Shaping a nanobody against a phospholipase A2 inhibitor-like protein

The starting design is a nanobody of 118 residues: QVQLVESGGGLVQPGGSLRLSCVASGFISGASIMNWFRQAPGKEREFVAGVLGIGNYTYYADSVKGRFTVSRDDAKNTVYLQMNSLKPEDTGVYYCKRSRLLLDDPLWGQGTQVTVSS

Its target is the phospholipase A2 inhibitor 25 kDa subunit-like isoform X1 of Ambystoma mexicanum: MLAVLGGQHRRRDEHRPPNHGGPSLSGYSLKCQKCTSDTDSSCTGPSETCAASDNVCVSTYSGYIGSTEVQRSCGKSNICNVAYSLTTLMLPIERSFTCCNIGNCTPATPVLATINDRANGHTCDSCFSILSMAMTCETDMTSACAGQQTTCFNYVETKSEGNSIMSGCATQSACGLSYGNVTITCSKSDAGKDPNGGAHLQQSHLFLFFAGILLLCLS

A model of the two together, with the target as the first chain:
């Protein structure tokens, strides 16, 4: 009860059931904090009114070797409690999302998975591009996938000044996600293969090593 | 609060060279993206070159490829832009920008003037 002092008891509203889900609340706009930090596990910032299609406040936590980042924003509930792992250009990335759906709520800090850099036998082509008019980038190298990363991904963040694009290895949980301006699509990885054709021991060809030589002969 | 300060601009003849520096007042994480932009009078800011912190992955606008080199010295919290074979079209204010790989939270420097004219 906040009848005594106004400053101490904003928490009274926390005991009322949420009213956002009631049939008469259509058209209500959610407000969420918008902030980022690369030094703390939390951030605070000004509230923004969400787009009508955004029905949750989201906390996004990104883990890299030697650093972490947190972002809070409006979002859609399809991302809630998702976690995924990526490797691109030899950079392992862990991401996790938590949500809440009451105006100006603070989503719980996500639990980050431990970085797993132990190779698992899958490989994927990797690239990175910014300010691009394309939806894919030219591959620069092959990444060794780690842990549960058994698929290849293409990550596009659409921006008015040009897209940010990257590709590499991902856990299946990244596949098909679309949130904010981001779309992640997946394709099959190269599993269990090595350049000398380990699965073709009875073959007389070193297919992976000589694919370039064959192309030169035909050209 | 991290601040970015550019230096090394000046007046140079066509075909000359300059080296720009961008010094950060605090730590720049390995997940940071450090970019150079430039702005000629009456024109919009345009991308020049950048480097991703991890792996020293670099990338360039087509107009500067082969002439400019971006590099990073993490011990000094400094990013460099080596500009060779300068042309009058390279004239403008050069800005350093820090972004984060997966977050849109840019930090801009104040800029340094580069003038290429005979």
């Amino acid at each position: 009860m906040l009848a005594v002092l106004g400053g101490q008891h904003r928490r009274r509203d926390e005991h009322r059931p949420p009213n956002h889900g009631g049939p008469s609340l259509s058209g209500y706009s959610l407000k969420c904090q918008k902030c980022t930090s690369d030094t703390d596990s939390s951030c605070t910032g000004p509230s923004e009114t969400c787009a009508a299609s955004d029905n949750v406040c989201v906390s996004t936590y990104s883990g890299y070797i030697g650093s972490t980042e947190v972002q809070r924003s409006c979002g859609k509930s399809n991302i809630c409690n998702v976690a995924y792992s990526l490797t691109t250009l030899m950079l392992p990335i862990e991401r996790s999302f938590t949500c809440c759906n009451i105006g100006n709520c603070t989503p719980a800090t996500p639990v980050l998975a431990t970085i797993n850099d132990r190779a698992n036998g899958h490989t994927c082509d990797s690239c990175f591009s910014i300010l691009s008019m394309a939806m894919t980038c030219e591959t620069d190298m092959t990444s060794a996938c780690a842990g549960q990363q058994t698929t290849c991904f293409n990550y596009v963040e659409t921006k008015s000044e040009g897209n940010s694009i990257m590709s590499g290895c991902a856990t299946q949980s990244a596949c098909g996600l679309s949130y904010g301006n981001v779309t992640i699509t997946c394709s099959k990885s190269d599993a269990g293969k090595d350049p000398n054709g380990g699965a073709h021991l009875q073959q007389s060809h070193l297919f992976l090593f000589f694919a370039g030589i064959l192309l030169l002969c035909l050209s | 609060q991290v601040q970015l300060v550019e230096s090394g601009g000046g007046l140079v003849q066509p075909g000359g060279s300059l080296r720009l520096s961008c010094v950060a007042s605090g730590f720049i994480s390995g997940a940071s993206i450090m970019n150079w932009f430039r702005q000629a009078p009456g024109k919009e800011r345009e991308f020049v070159a950048g480097v991703l912190g991890i792996g020293n992955y670099t990338y360039y606008a087509d107009s500067v490829k082969g002439r400019f080199t971006v590099s990073r010295d993490d011990a000094k919290n400094t990013v460099y832009l080596q500009m060779n074979s300068l042309k009058p079209e390279d004239t403008g204010v050069y800005y350093c920008k820090r972004s984060r790989l997966l977050l849109d939270d840019p930090l801009w420097g104040q800029g340094t003037q580069v003038t290429v004219s005979s």

Numbering runs sequentially along each chain, without an antibody scheme. All structures and binding outcomes here are predictions from a modeled interface, and none is measured.

The binder sits mostly on the target's strands. In its CDR3 loop, L102 rests against target Y64, I93, R95, Y155 and M166, while R100 reaches target T36, D38 and E69. Binder I33, Y57, Y59 and L101 gather around target F128, and framework residue F47 covers target I130 and L131. Each step changes the working design, meaning the best binder so far.

1. What do R98N and R100P do together in CDR3? R98 grazes target D38, while R100 hydrogen-bonds to target T36 and lies against D38 and E69. Computed binding goes down sharply, and both changes are dropped. The variant has no reliable pose. Losing positive charge beside acidic residues may hurt, as may a proline constraining the loop, but the effects cannot be separated.

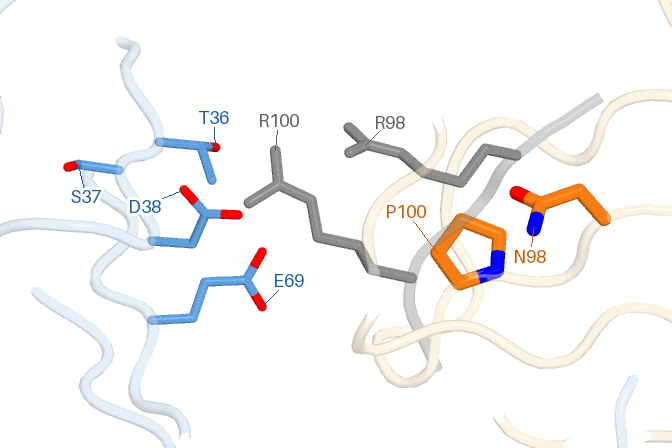
R100P and R98N near target T36, D38 and E69, with old side chains gray, new ones orange and target residues blue. Here and below, any dashes link polar atoms that lie close in one sampled model; some don't hold up in repeat predictions, and the text doesn't count them.

2. How does L103D fare, replacing a CDR3 leucine that touches target T36 and Q71? The variant is predicted to bind more tightly and becomes the working design. D103 forms a salt bridge with target R95, hydrogen bonds with Y155 and Y179, and backbone hydrogen bonds with Q71, Y155 and E157. A carboxylate probably satisfies polar groups that leucine cannot. In CDR1, binder F27 and S29 also settle against target D38.

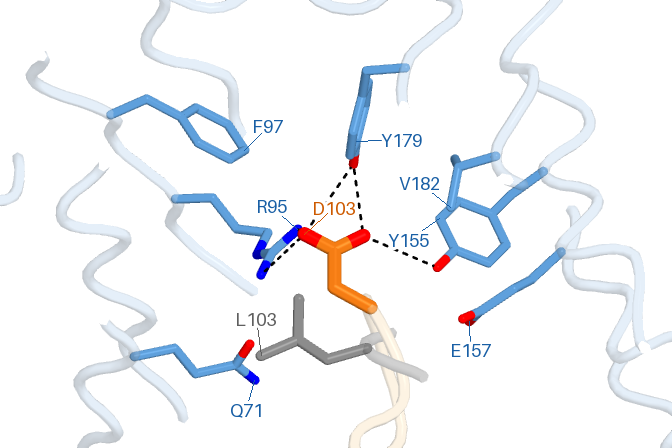
L103D near target Q71, R95, Y155 and Y179, with the old binder laid onto the new pose.

3. What follows from G30S with R100Y? G30 in CDR1 has no lasting contact, while R100 now forms salt bridges with target D38 and E69 and a hydrogen bond with T36. The pair underperforms in silico and is set aside. S30 only brushes target I65 and S67. Y100 still lies against target T36 and E69, but without the arginine's polar bonds, a likely source of the loss.

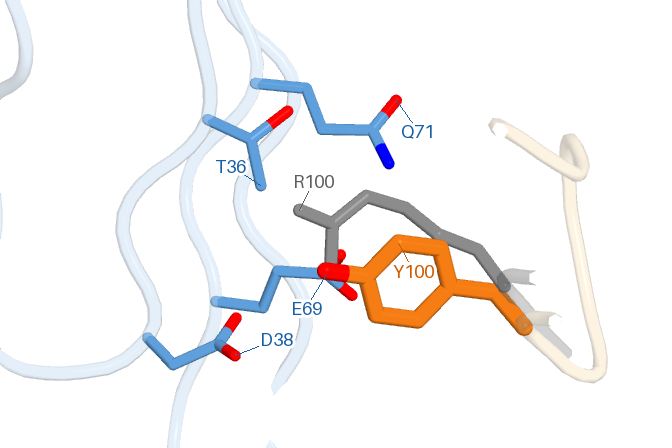
R100Y beside target T36, D38 and E69.

4. How does the design respond to L101F, at a CDR3 leucine lying against target F128 and M166? It is predicted to bind much more weakly, so leucine stays. F101 meets target Y64, L91 and I93 instead, and binder D103 loses its bonds to target E157 and Y179. The larger ring seems to find a different seat and disturb the loop.

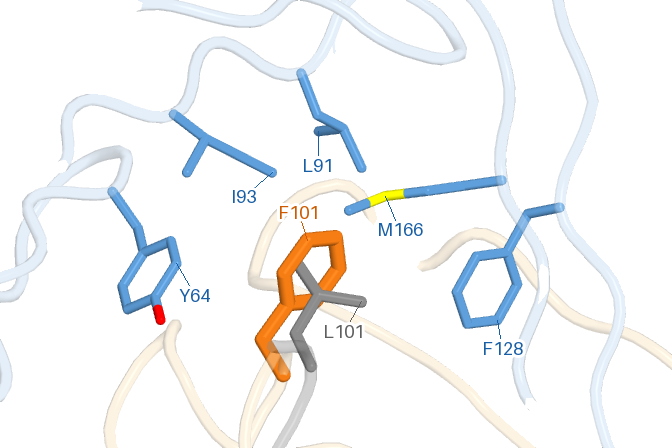
L101F among target Y64, L91, I93, F128 and M166.

5. What happens with R98Y and L102K in CDR3? R98 now has a salt bridge to target D38, and L102 nestles among target I93, R95, Y155 and M166. Computed binding falls steeply, and neither change is kept. No dependable pose emerges. Lysine plausibly suits a largely nonpolar site beside an arginine poorly, though removing the charge at 98 may also matter.

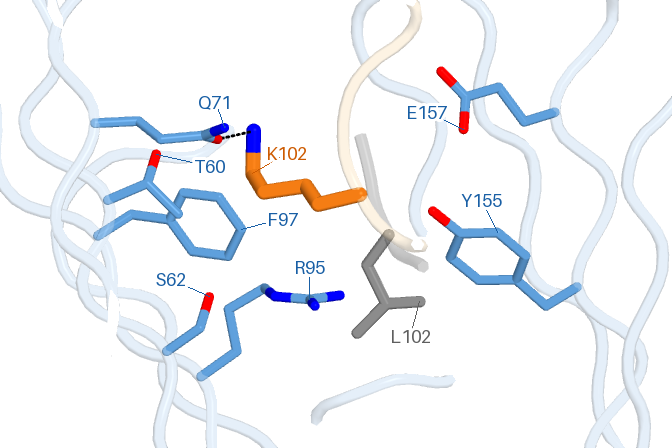
L102K near target Q71, R95, Y155 and E157.

6. Where do Y59L and L102W lead? Y59 in CDR2 touches target I130, and L102 sits among target I93, R95, Y155 and M166. This variant underperforms badly in silico and is discarded. W102 keeps those neighbors and hydrogen-bonds to target Y64, but L59 hardly reaches target I130, the pose shifts, and CDR1 loses contacts with target D38 and T39. Tryptophan's bulk may displace the binder, although neither change is tested alone.

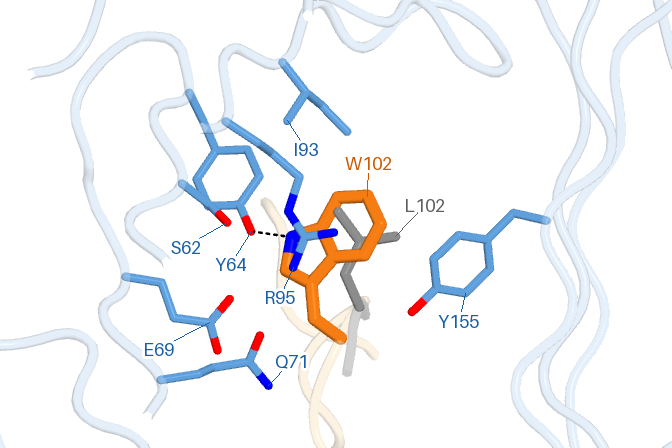
L102W among target Y64, I93, R95 and Y155.

7. What is the effect of D104L, at a CDR3 aspartate with a salt bridge to target K159 and a backbone hydrogen bond to target E157? The variant is predicted to bind far more weakly, and aspartate remains. It cannot be placed on the target with confidence. Leucine cannot pair with the lysine's charge, which suggests that this pairing helps anchor the loop.

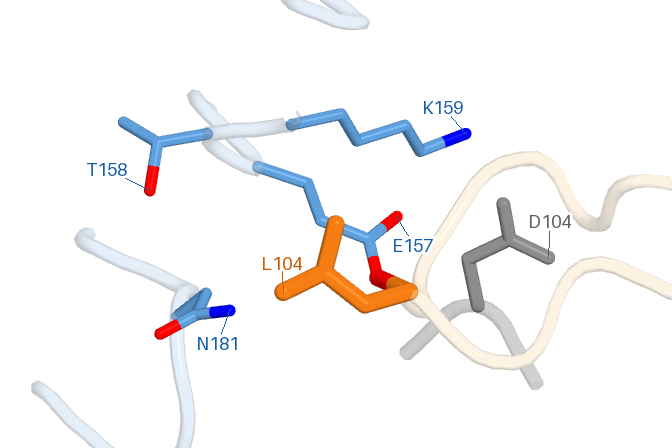
D104L beside target E157 and K159.

8. How do L101V and D104S fare together? L101 contacts target F128 and M166, while D104 holds target E157 and K159. Computed binding goes down a long way, leaving the working design as it is. In a shifted pose, V101 keeps target M166 but trades F128 for L91 and I93, and S104 merely skims target E157. Binder D103 also loses bonds. Either change could be responsible, since each gives up a contact of the original residue.

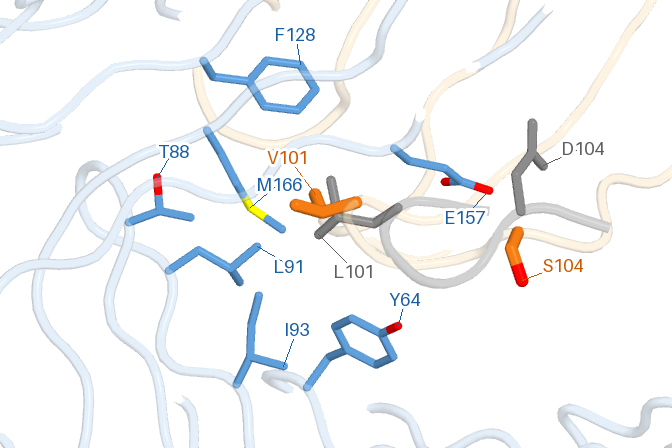
L101V and D104S with target L91, I93, F128, E157 and M166.

9. What comes of A31G, at a CDR1 alanine resting on target Y64? The variant outperforms the working design in silico and replaces it. G31 itself makes little contact, but binder S29 gains hydrogen bonds to target D38 and E69, and binder F27 reaches target S67. Glycine's small size or backbone freedom probably lets its neighbors fit more closely.

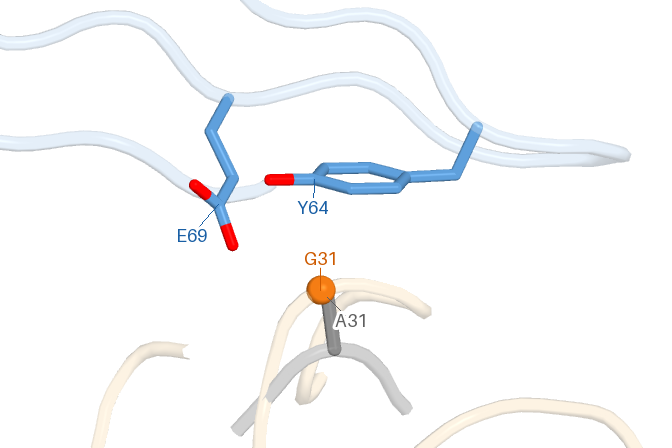
A31G beside target Y64 and E69.

10. What does R100Y do alone, replacing the arginine paired with target D38 and E69? Predicted binding is much weaker, so arginine is retained. Y100 touches target T36 and E69 and hydrogen-bonds to D38, and binder D105 gains a salt bridge with target K34. These apparently cannot make up for a positive charge between acidic side chains.

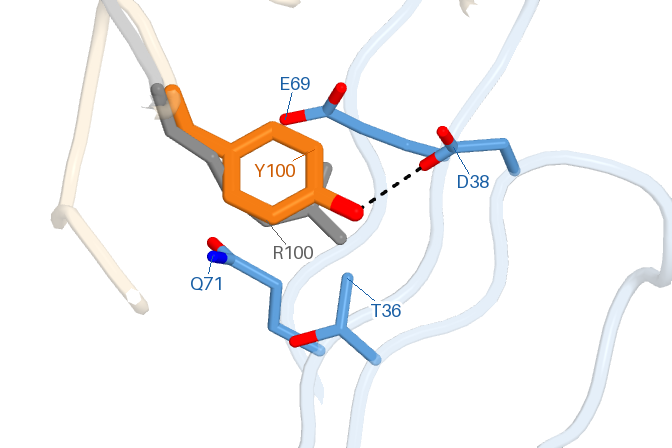
R100Y with target T36, D38, E69 and Q71.

11. How does I54N play out in CDR2, where isoleucine leans on target I65 and L91? Computed binding goes down, and the change is dropped. N54 keeps only target L91, and binder S29 loses its backbone hydrogen bond to target D38. A polar amide is probably a poor match for these nonpolar neighbors.

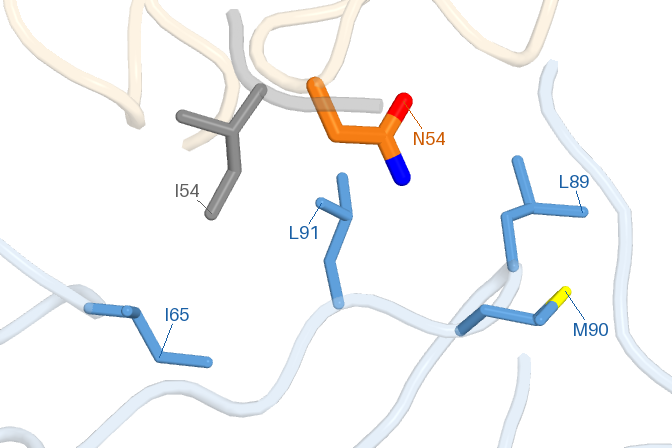
I54N near target I65, L89 and L91.

12. What about R98F with D103N? R98 pairs with target D38, while D103 pairs with target R95 and bonds to Y155 and Y179. The variant underperforms by a wide margin in silico and is not carried forward. F98 finds no stable partner. N103 touches target Q71 and hydrogen-bonds to R95, but loses the tyrosines. The missing salt bridges are a likely cause, with each one's share unknown.

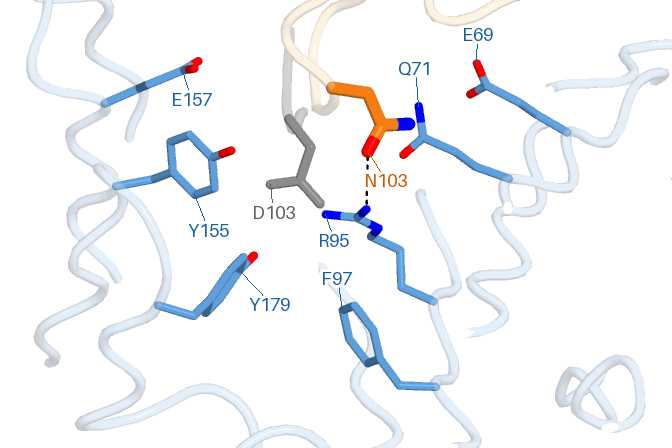
D103N among target Q71, R95, Y155 and Y179.

13. What results from I33Y and I54A? I33 in CDR1 touches target F128, and I54 touches target I65 and L91. The pair is predicted to bind more tightly, and both changes enter the working design. Y33 spans target F128 and I130, A54 scarcely meets target L91, and binder L52 gains target L89. The ring may cover the hydrophobic patch better, while alanine avoids the polarity of asparagine, but neither can be credited alone.

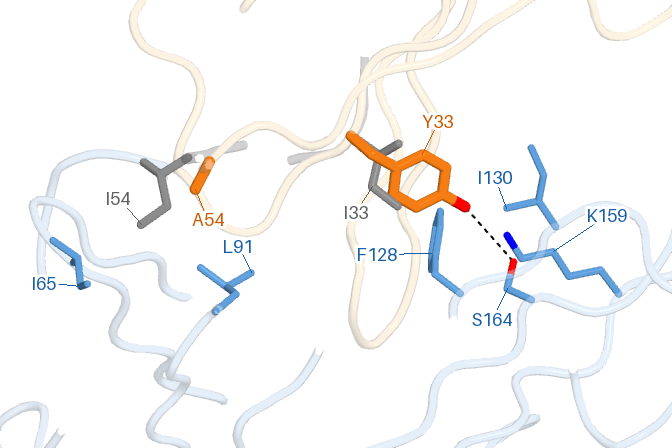
I33Y and I54A with target I65, L91, F128 and I130.

14. How does D103L fare in this newer setting? D103 has its salt bridge to target R95 and hydrogen bonds to Q71, Y155, E157 and Y179. Computed binding goes down, so aspartate stays. L103 touches only target T36, CDR1 loses contacts, and binder D104 sits near the like charge of target E157. This mirrors step 2 and suggests that D103 helps position the wider interface.

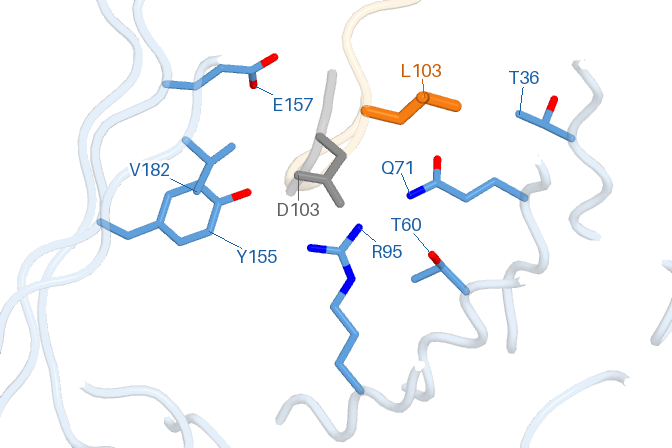
D103L near target T36, Q71, R95 and E157.

15. What does L52V do, at a CDR2 leucine touching target L89 and F128? Predicted binding is about the same, and the working design keeps leucine. V52 reaches the same partners, so either nonpolar side chain appears adequate.

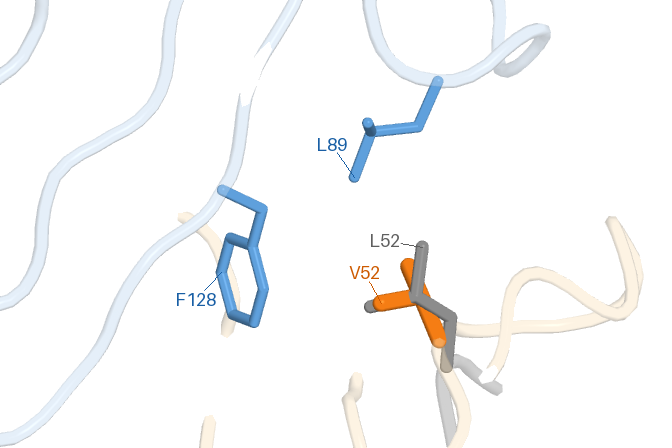
L52V beside target L89 and F128.

16. What happens with G31R and Y59F? G31 lightly brushes target Y64 and E69, and Y59 now lies on target F128. The variant is predicted to bind much more weakly, and both changes are rejected. There is no trustworthy pose, so contacts cannot explain the result. Arginine may crowd a spot where glycine does better than alanine, but the lost tyrosine hydroxyl could also contribute.

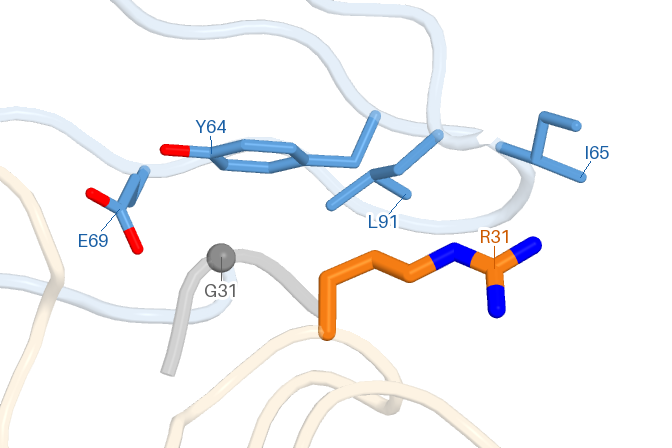
G31R near target Y64, I65 and E69, with the variant laid onto the earlier design's pose.

The best design overall comes from step 13 and carries A31G, I33Y, I54A and L103D. It far outperforms the start in silico, and its interface is predicted with confidence.

Its sequence is: QVQLVESGGGLVQPGGSLRLSCVASGFISGGSYMNWFRQAPGKEREFVAGVLGAGNYTYYADSVKGRFTVSRDDAKNTVYLQMNSLKPEDTGVYYCKRSRLLDDDPLWGQGTQVTVSS

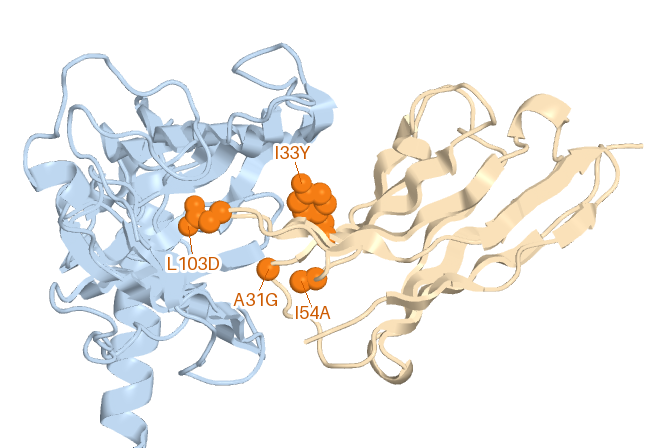
The final complex, with the target pale blue, the binder pale orange and side chains that differ from the start as orange spheres.

Against this target, the predictions favor a CDR3 with a nonpolar center flanked by matching charges. Binder R100 pairs with target D38 and E69, binder D103 with target R95, and binder D104 with target K159. Single changes support each of these, whereas R98, also paired with target D38, is only tested alongside other changes. Leucine is favored at 101, against target F128 and M166, and on less direct evidence at 102, against target I93, Y155 and M166.

Around that core, the predictions favor aromatic or aliphatic side chains at binder 33, 52 and 59 over the patch formed by target L89, F128 and I130, which the untested binder F47 and Y57 also cover. Glycine at 31 appears to let CDR1 settle, and alanine at 54 is accepted together with Y33. The changes to avoid are those that neutralize the CDR3 charges, reshape L101 or put a polar amide at 54, and probably those that add bulk or charge at 31 or 102.